The target was a LexA repressor DNA-binding domain-containing protein from Lentibacillus, and the binder was a minibinder of 84 residues.

Target sequence: MQLSDFERKLVTILKHNNKKGKVPSIRELEVRSGHSSDEIQKSVNDLINRNWIEENNGEWIVKNKLF

Starting binder sequence: MERLAELLERYFRDATNKNFPREVARIIENGEPFPPETLELAALVIRDAIVVEGGASMDEAERIVDGLSAEDVKRAWYLYFRRQ

The two are predicted to dock like this:
């Protein structure tokens, strides 16, 4: 259940944007993470399947996953 | 500023796309003024590195970065490139 370094960065970035009520563009995520858009999309899909993130109204929301 | 440069180094260790760091390097190397949006992103990445690699809370990282001048941001990135 551990996150990779890249996955951890994505969750951190998204969590911060969720708190601010801002939806980051894919380009912003590329800049902030240091990974390509293809890698970001693939990892987000994986994190959705692993229940770390949900897609709600075109927005990626980090779930509060304590266990 | 050396602490921030260290955090940036750790932050980009796994990176597969360094187009933005290269853009920042080019601007610094050429002695150009930072475009406002580039400066904003450069500061934002420092904040992300403070949280992810430095272990600070989001609020603490924001306070640190809010206290940085444009020159401080440039210096952190300059030191990061010196370490490469």

The structures and binding outcomes described here were all computed, and none was measured in a laboratory.

The first candidate carried Asp48Leu, in the binder's third helix. Asp48 formed a salt bridge with the target's Arg32, pairing a negative side chain with a positive one. The swap was expected to hurt binding badly, and the running best stayed as it was. The model could not place this candidate reliably, so Leu48's own contacts cannot be read. Leucine has no charge to offer Arg32, which was probably part of the trouble.

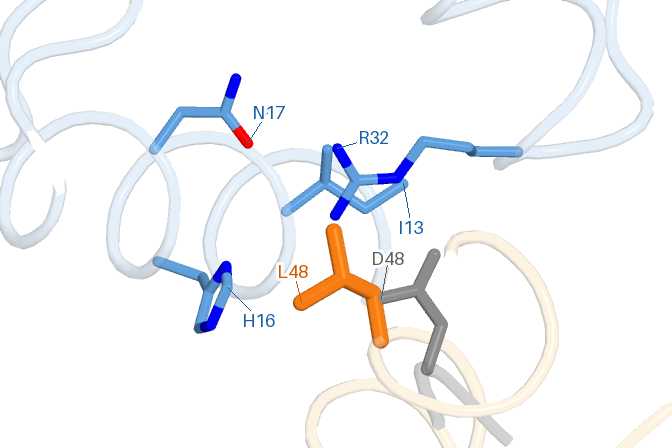
Asp48Leu laid onto the earlier design's pose, with the old side chain in gray, the new one in orange and target residues, including His16 and Arg32, in blue. Throughout, dashed lines are the polar contacts of just the one model drawn; some don't hold up in repeat predictions, and the text doesn't count them.

Next came Thr38Ile, also in helix 3, at a position where threonine made no steady contact with the target. Predicted binding was essentially unchanged, and the swap was not kept. Ile38 did not reach the target either. Nearby, the binder's Leu41 now packed against Arg32, but that extra contact brought no visible gain.

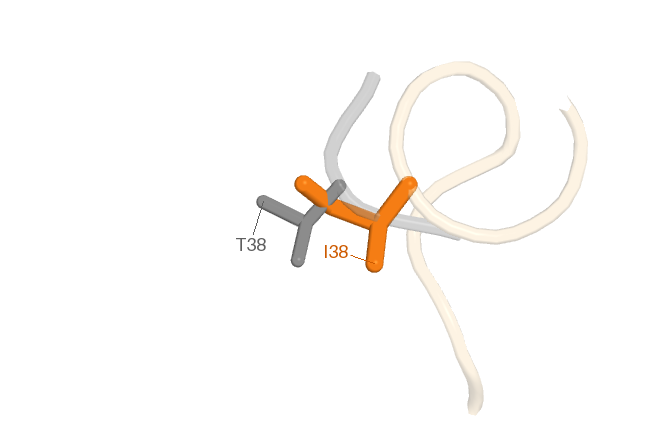
Thr38Ile in close-up, with no target residue close enough to be drawn.

Leu44Phe put an aromatic ring in place of a smaller greasy side chain on helix 3. Leu44 had rested against the target's Arg32. The prediction barely moved, so leucine stayed in the running best. Phe44 also packed on Arg32, while the binder's Glu62 lost a hydrogen bond to His16. One nonpolar side chain seems to have done the other's job here.

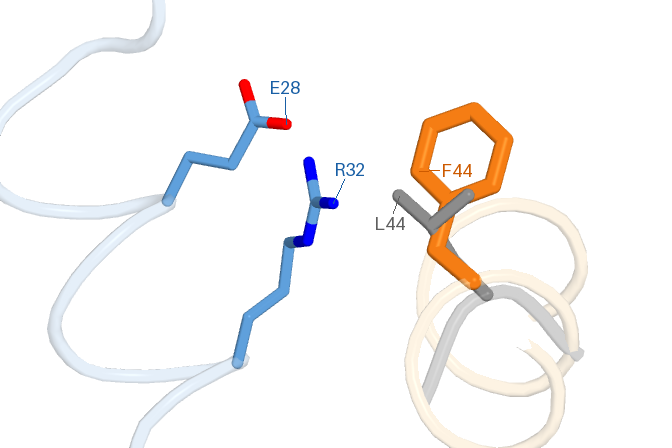
Leu44Phe in close-up, with the target's Glu28 and Arg32.

Another candidate paired Phe12Tyr, in helix 1, with Asp59Gly, in helix 4. Phe12 made only marginal contact with the target's Val31 and Gly34, whereas Asp59 formed a salt bridge with Lys19. Together the swaps left predicted binding about level, and neither was adopted. Tyr12 made the same slight contacts as phenylalanine, and Gly59 touched nothing steadily. The Lys19 salt bridge therefore appeared dispensable in this pairing.

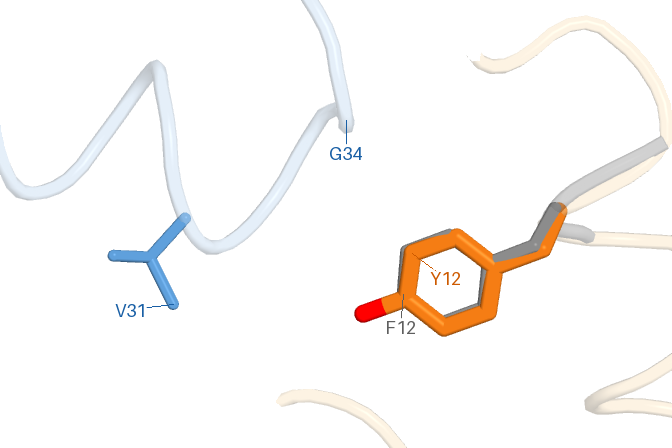
Phe12Tyr in close-up, with the target's Val31 and Gly34.

Asp48Trp returned to the salt bridge with Arg32, replacing a compact acid with a large aromatic side chain. Predicted binding fell steeply, and Asp48 remained. Again no dependable pose emerged from which to read new contacts. Tryptophan brings bulk but no negative charge, so the loss of the charge pair is a plausible contributor.

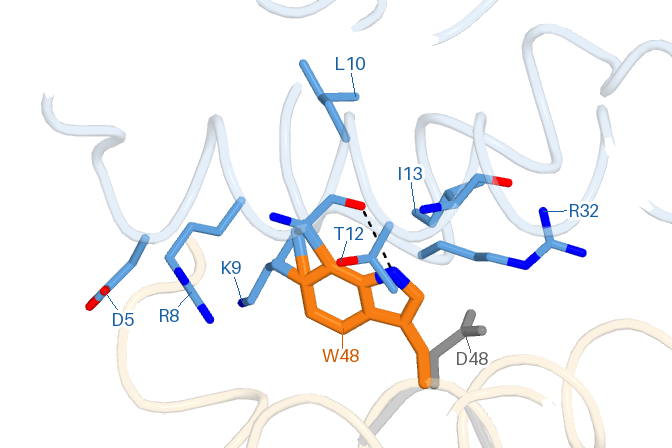
Asp48Trp in close-up, among target residues including Lys9, Thr12 and Arg32.

Asp48Phe was then combined with Asp59Tyr, replacing two acids that had paired with Arg32 and Lys19 respectively. The candidate was predicted to be far weaker than the running best, which did not change. Its placement was too uncertain to show what either new ring touched. Both swaps removed negative charge facing a basic residue, but the pair cannot show how much each contributed.

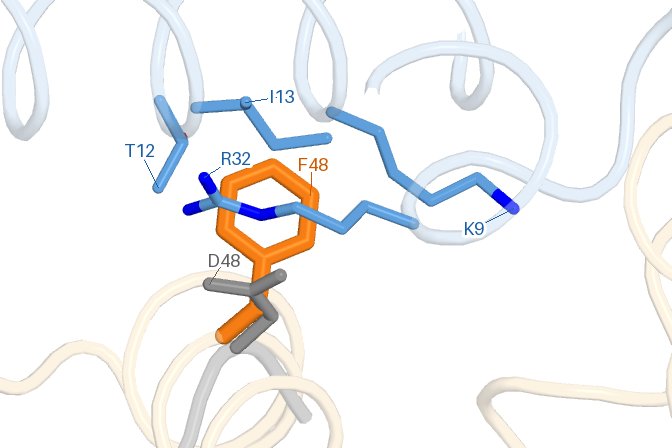
Asp48Phe laid onto the earlier design's pose, with target residues including Lys9, Thr12 and Arg32.

Asp48Gly came together with Val52Ser, one helical turn further along helix 3. Asp48 still held Arg32; Val52 packed on Lys9 and Thr12, and its backbone hydrogen-bonded to Arg8. Predicted binding was unchanged overall, and the running best kept both original residues. Gly48 made no steady contact. Ser52 kept the backbone hydrogen bond and added one from its side chain to Arg8, while Glu62 lost its hydrogen bond to His16. The new polar contact may have offset the missing salt bridge, but the paired swaps cannot prove it. Losing the charge at position 48 was evidently not ruinous in every setting.

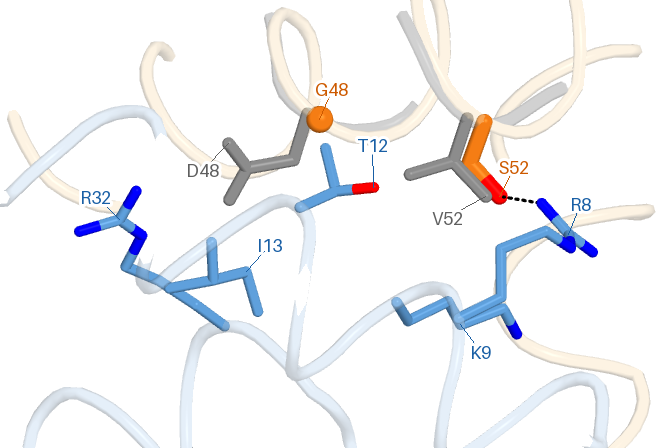
Asp48Gly and Val52Ser in close-up, with target residues including Arg8, Lys9 and Arg32.

Phe12Tyr was also tried alone. Phe12 had only brushed Val31 and Gly34, near the start of a target loop. No real change in binding was predicted, and phenylalanine stayed. Tyr12 touched the same two residues just as lightly. Both side chains are aromatic and of similar size, so the added hydroxyl probably mattered little.

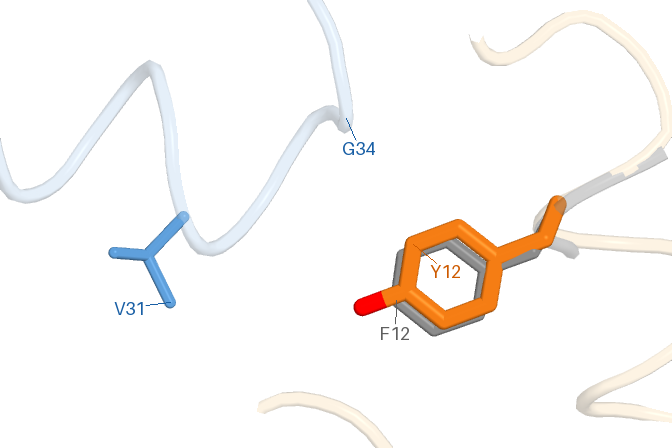
Phe12Tyr in close-up, with the target's Val31 and Gly34.

Val45Ser, in helix 3, was joined by Glu62Met, in helix 4. Val45 packed on Arg32, while Glu62 hydrogen-bonded to His16 and formed a salt bridge with Lys20. The combination was expected to hurt severely, and it was set aside. No trustworthy pose was available for the new side chains. Serine is less greasy than valine, and methionine cannot pair with a lysine, but the test could not separate the two effects.

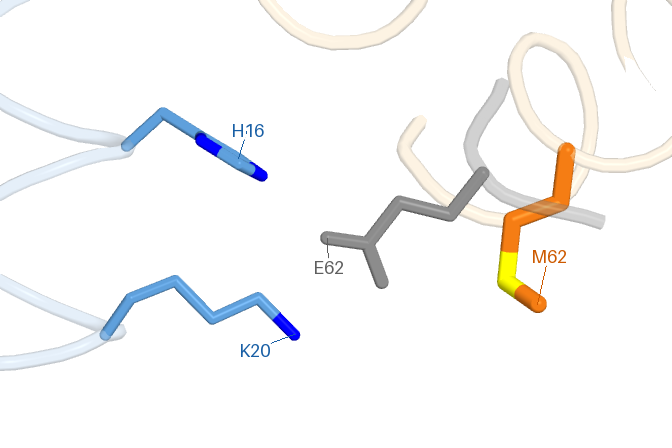
Glu62Met laid onto the earlier design's pose, with the target's His16 and Lys20.

Leu8Ile, in helix 1, was combined with Leu44Phe. Leu8 had no steady target contact; Leu44 rested on Arg32. Predicted binding improved, and both swaps were carried forward. Ile8 still did not touch the target, but Phe44 now packed on both His16 and Arg32. Leu41 gained packing on Glu28 and Arg32, and Glu62 gained a salt bridge with Lys19 while losing its hydrogen bond to His16. Asp14 also lost a backbone hydrogen bond to His35. Since Leu44Phe alone had been neutral, the gain belongs to the pair, and the contacts do not settle how Ile8 took part.

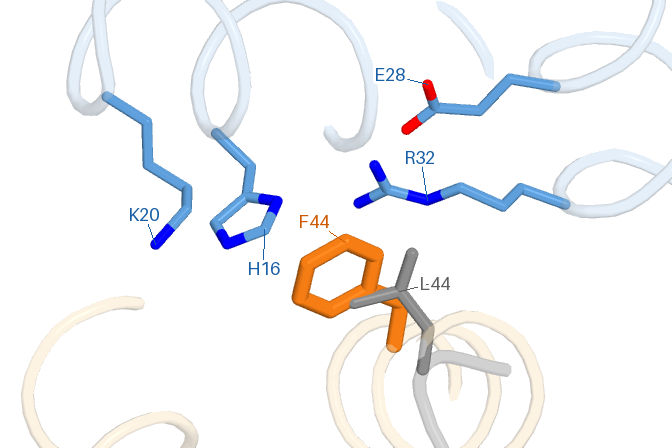
Leu44Phe in close-up, with target residues including His16, Glu28 and Arg32.

Tyr11Thr and Thr16Ser together altered the end of helix 1 and the loop after it. Tyr11 packed on Lys9 and Arg32, its side chain hydrogen-bonded to Arg32's backbone, and its own backbone bonded to Lys9. Thr16 shared a backbone hydrogen bond with Gly34 and both packed on and hydrogen-bonded to Glu39. The candidate was predicted to bind less well, so neither swap was kept. Thr11 retained only the backbone bond to Lys9. Ser16 kept its hydrogen bonds and gained one to Ser36's backbone, but lost its packing on Glu39. The Asp14 salt bridge with Lys9 also disappeared. The smaller side chains probably covered less of the target, though the two effects remain entangled.

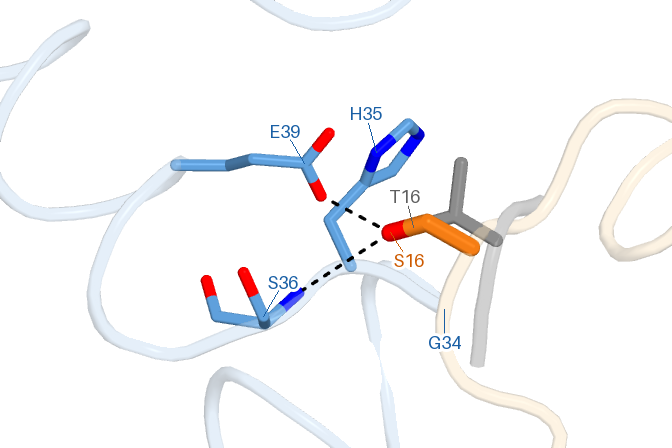
Thr16Ser in close-up, with the target's Gly34, His35, Ser36 and Glu39.

Asp48Asn made a much subtler change, to a side chain of nearly the same size but without the charge. Asp48 was still paired with Arg32. Even so, predicted binding was greatly reduced, and aspartate stayed. The model offered no reliable view of Asn48's contacts. With size nearly constant, loss of the negative charge is the likeliest explanation, although the earlier glycine and serine pair had escaped such a penalty.

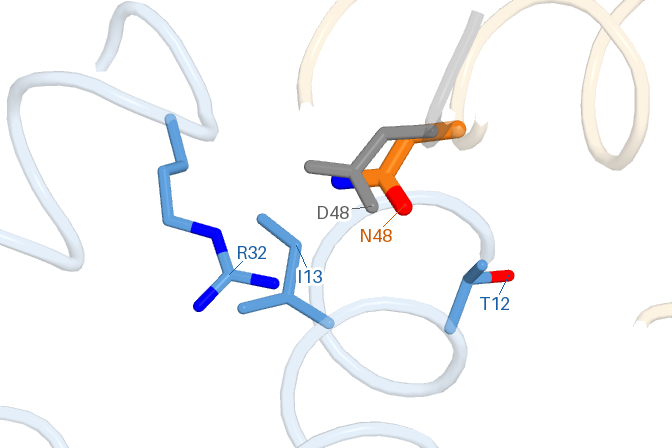
Asp48Asn in close-up, with the target's Thr12, Ile13 and Arg32.

Glu23Asp, in helix 2, was paired with Phe44Gln. Glu23 had no steady contact, while Phe44 packed on His16 and Arg32. This candidate was expected to be worse than the running best, which was retained. Asp23 remained out of contact, and Gln44 only grazed Glu28 and Arg32. Leu41 also lost its packing on Glu28, though Asp14 regained a backbone hydrogen bond to His35. Replacing a greasy ring with a polar side chain probably weakened the packing, but Glu23Asp was not tested separately.

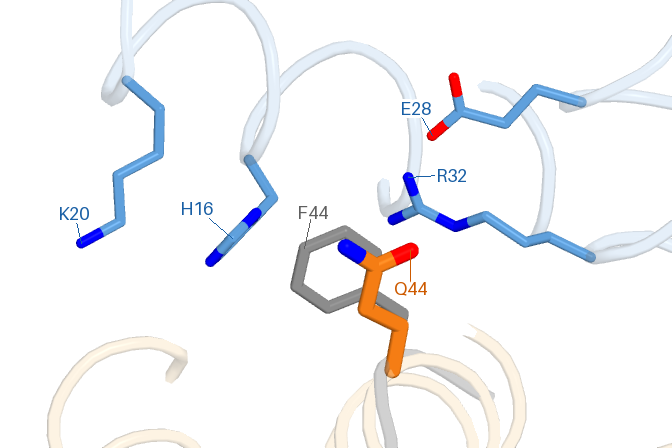
Phe44Gln in close-up, with target residues including His16, Glu28 and Arg32.

Glu62Lys reversed the charge at a helix 4 position that formed a salt bridge with Lys19. The swap was predicted to do serious damage, and Glu62 was kept. Lys62 found no steady partner, and Phe44 lost its packing on His16, even as Asp48 gained a hydrogen bond to that histidine. Repulsion between the new lysine and the target's nearby Lys19 and Lys20 is a likely reason.

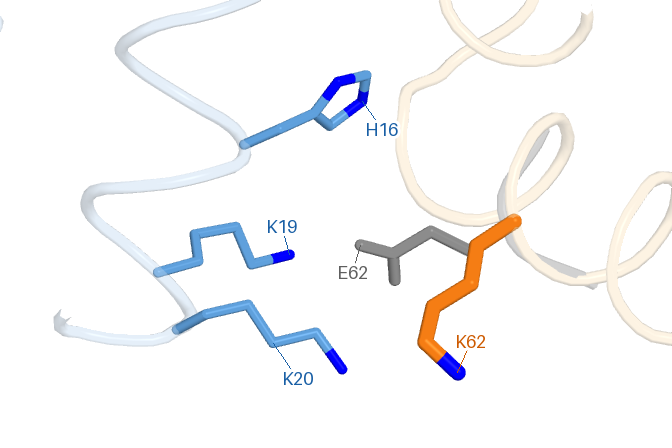
Glu62Lys in close-up, with the target's His16, Lys19 and Lys20.

Arg47Phe replaced a positively charged side chain on helix 3 with an aromatic one. Arg47 packed on His16 and, in the starting design, had also sat close to the like-charged Arg32. Predicted binding improved, and Phe47 joined the running best. It still packed on His16. Thr16 gained a hydrogen bond to His35, whereas Leu41 lost its packing on Arg32 and Glu62 its salt bridge with Lys19. An uncharged ring probably suited this basic surface better than arginine.

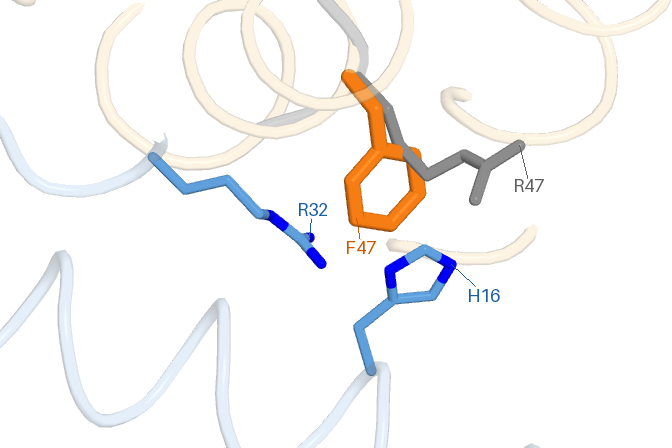
Arg47Phe in close-up, with the target's His16 and Arg32.

Phe47His tested a smaller, more polar ring at the same position, where Phe47 packed on His16. The outcome was a near tie, so phenylalanine stayed. His47 packed on His16 as well, and Glu62 packed there too while regaining its salt bridge with Lys19. An aromatic ring of either kind appears to suit this spot.

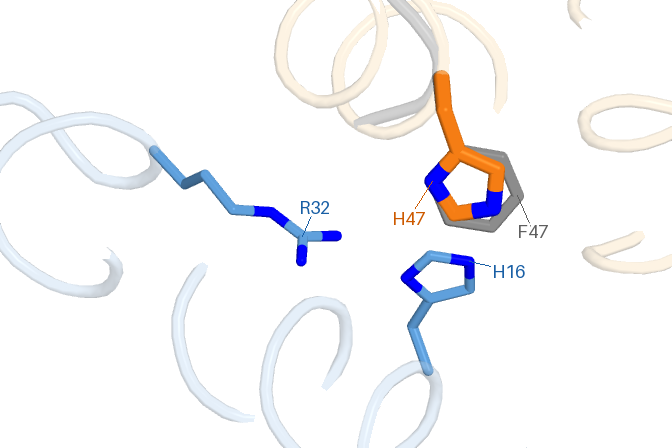
Phe47His in close-up, with the target's His16 and Arg32.

Phe44Leu was combined with Val73Ile, in helix 5. Phe44 packed on His16 and Arg32, while Val73 made no steady contact. Predicted binding held steady, and neither swap was adopted. Leu44 kept the packing on Arg32 but not on His16, and Ile73 stayed clear of the target. Leucine again looked like a workable nonpolar substitute, with the caveat that two swaps were made together.

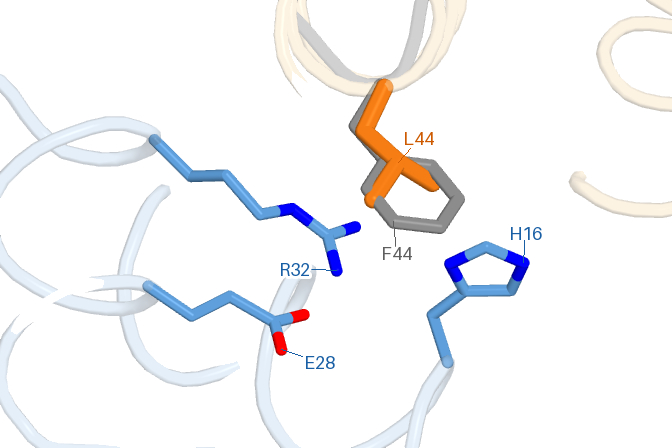
Phe44Leu in close-up, with the target's His16, Glu28 and Arg32.

The overall best design therefore carried Leu8Ile, Leu44Phe and Arg47Phe, and its predicted binding was far better than the starting design's.

Final binder sequence: MERLAELIERYFRDATNKNFPREVARIIENGEPFPPETLELAAFVIFDAIVVEGGASMDEAERIVDGLSAEDVKRAWYLYFRRQ

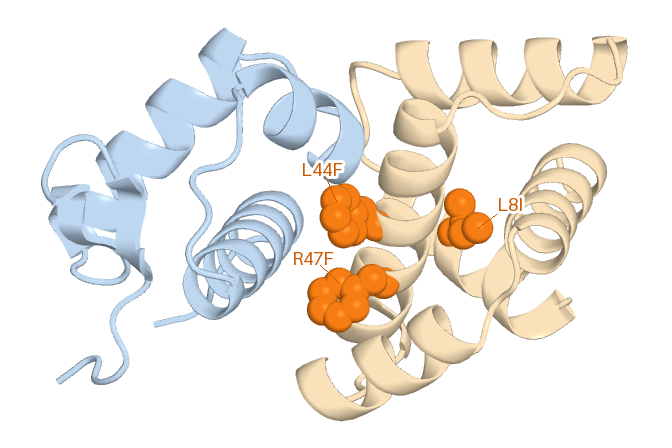
The whole final complex, with the target in pale blue, the binder in pale orange and the side chains that differ from the start as orange spheres.

The predictions favored a binder that met this target's basic surface with well-placed acids and nonpolar packing. Position 48 called for aspartate facing Arg32: leucine, tryptophan and asparagine each failed alone, and only glycine, alongside Val52Ser, was tolerated. Position 62 favored glutamate near Lys19 and Lys20, and lysine there was best avoided. Position 47 favored an aromatic ring against His16 over arginine. Position 44 accepted phenylalanine or leucine, while glutamine looked poor, though it was tested only with another swap. Tyr11 and Thr16 were worth keeping as a pair, since their individual shares were unknown. Not every contact counted equally: tyrosine could stand in for Phe12, and the Asp59 salt bridge with Lys19 seemed expendable. The clearest things to avoid were added positive charge beside the target's lysines and the loss of the acid facing Arg32.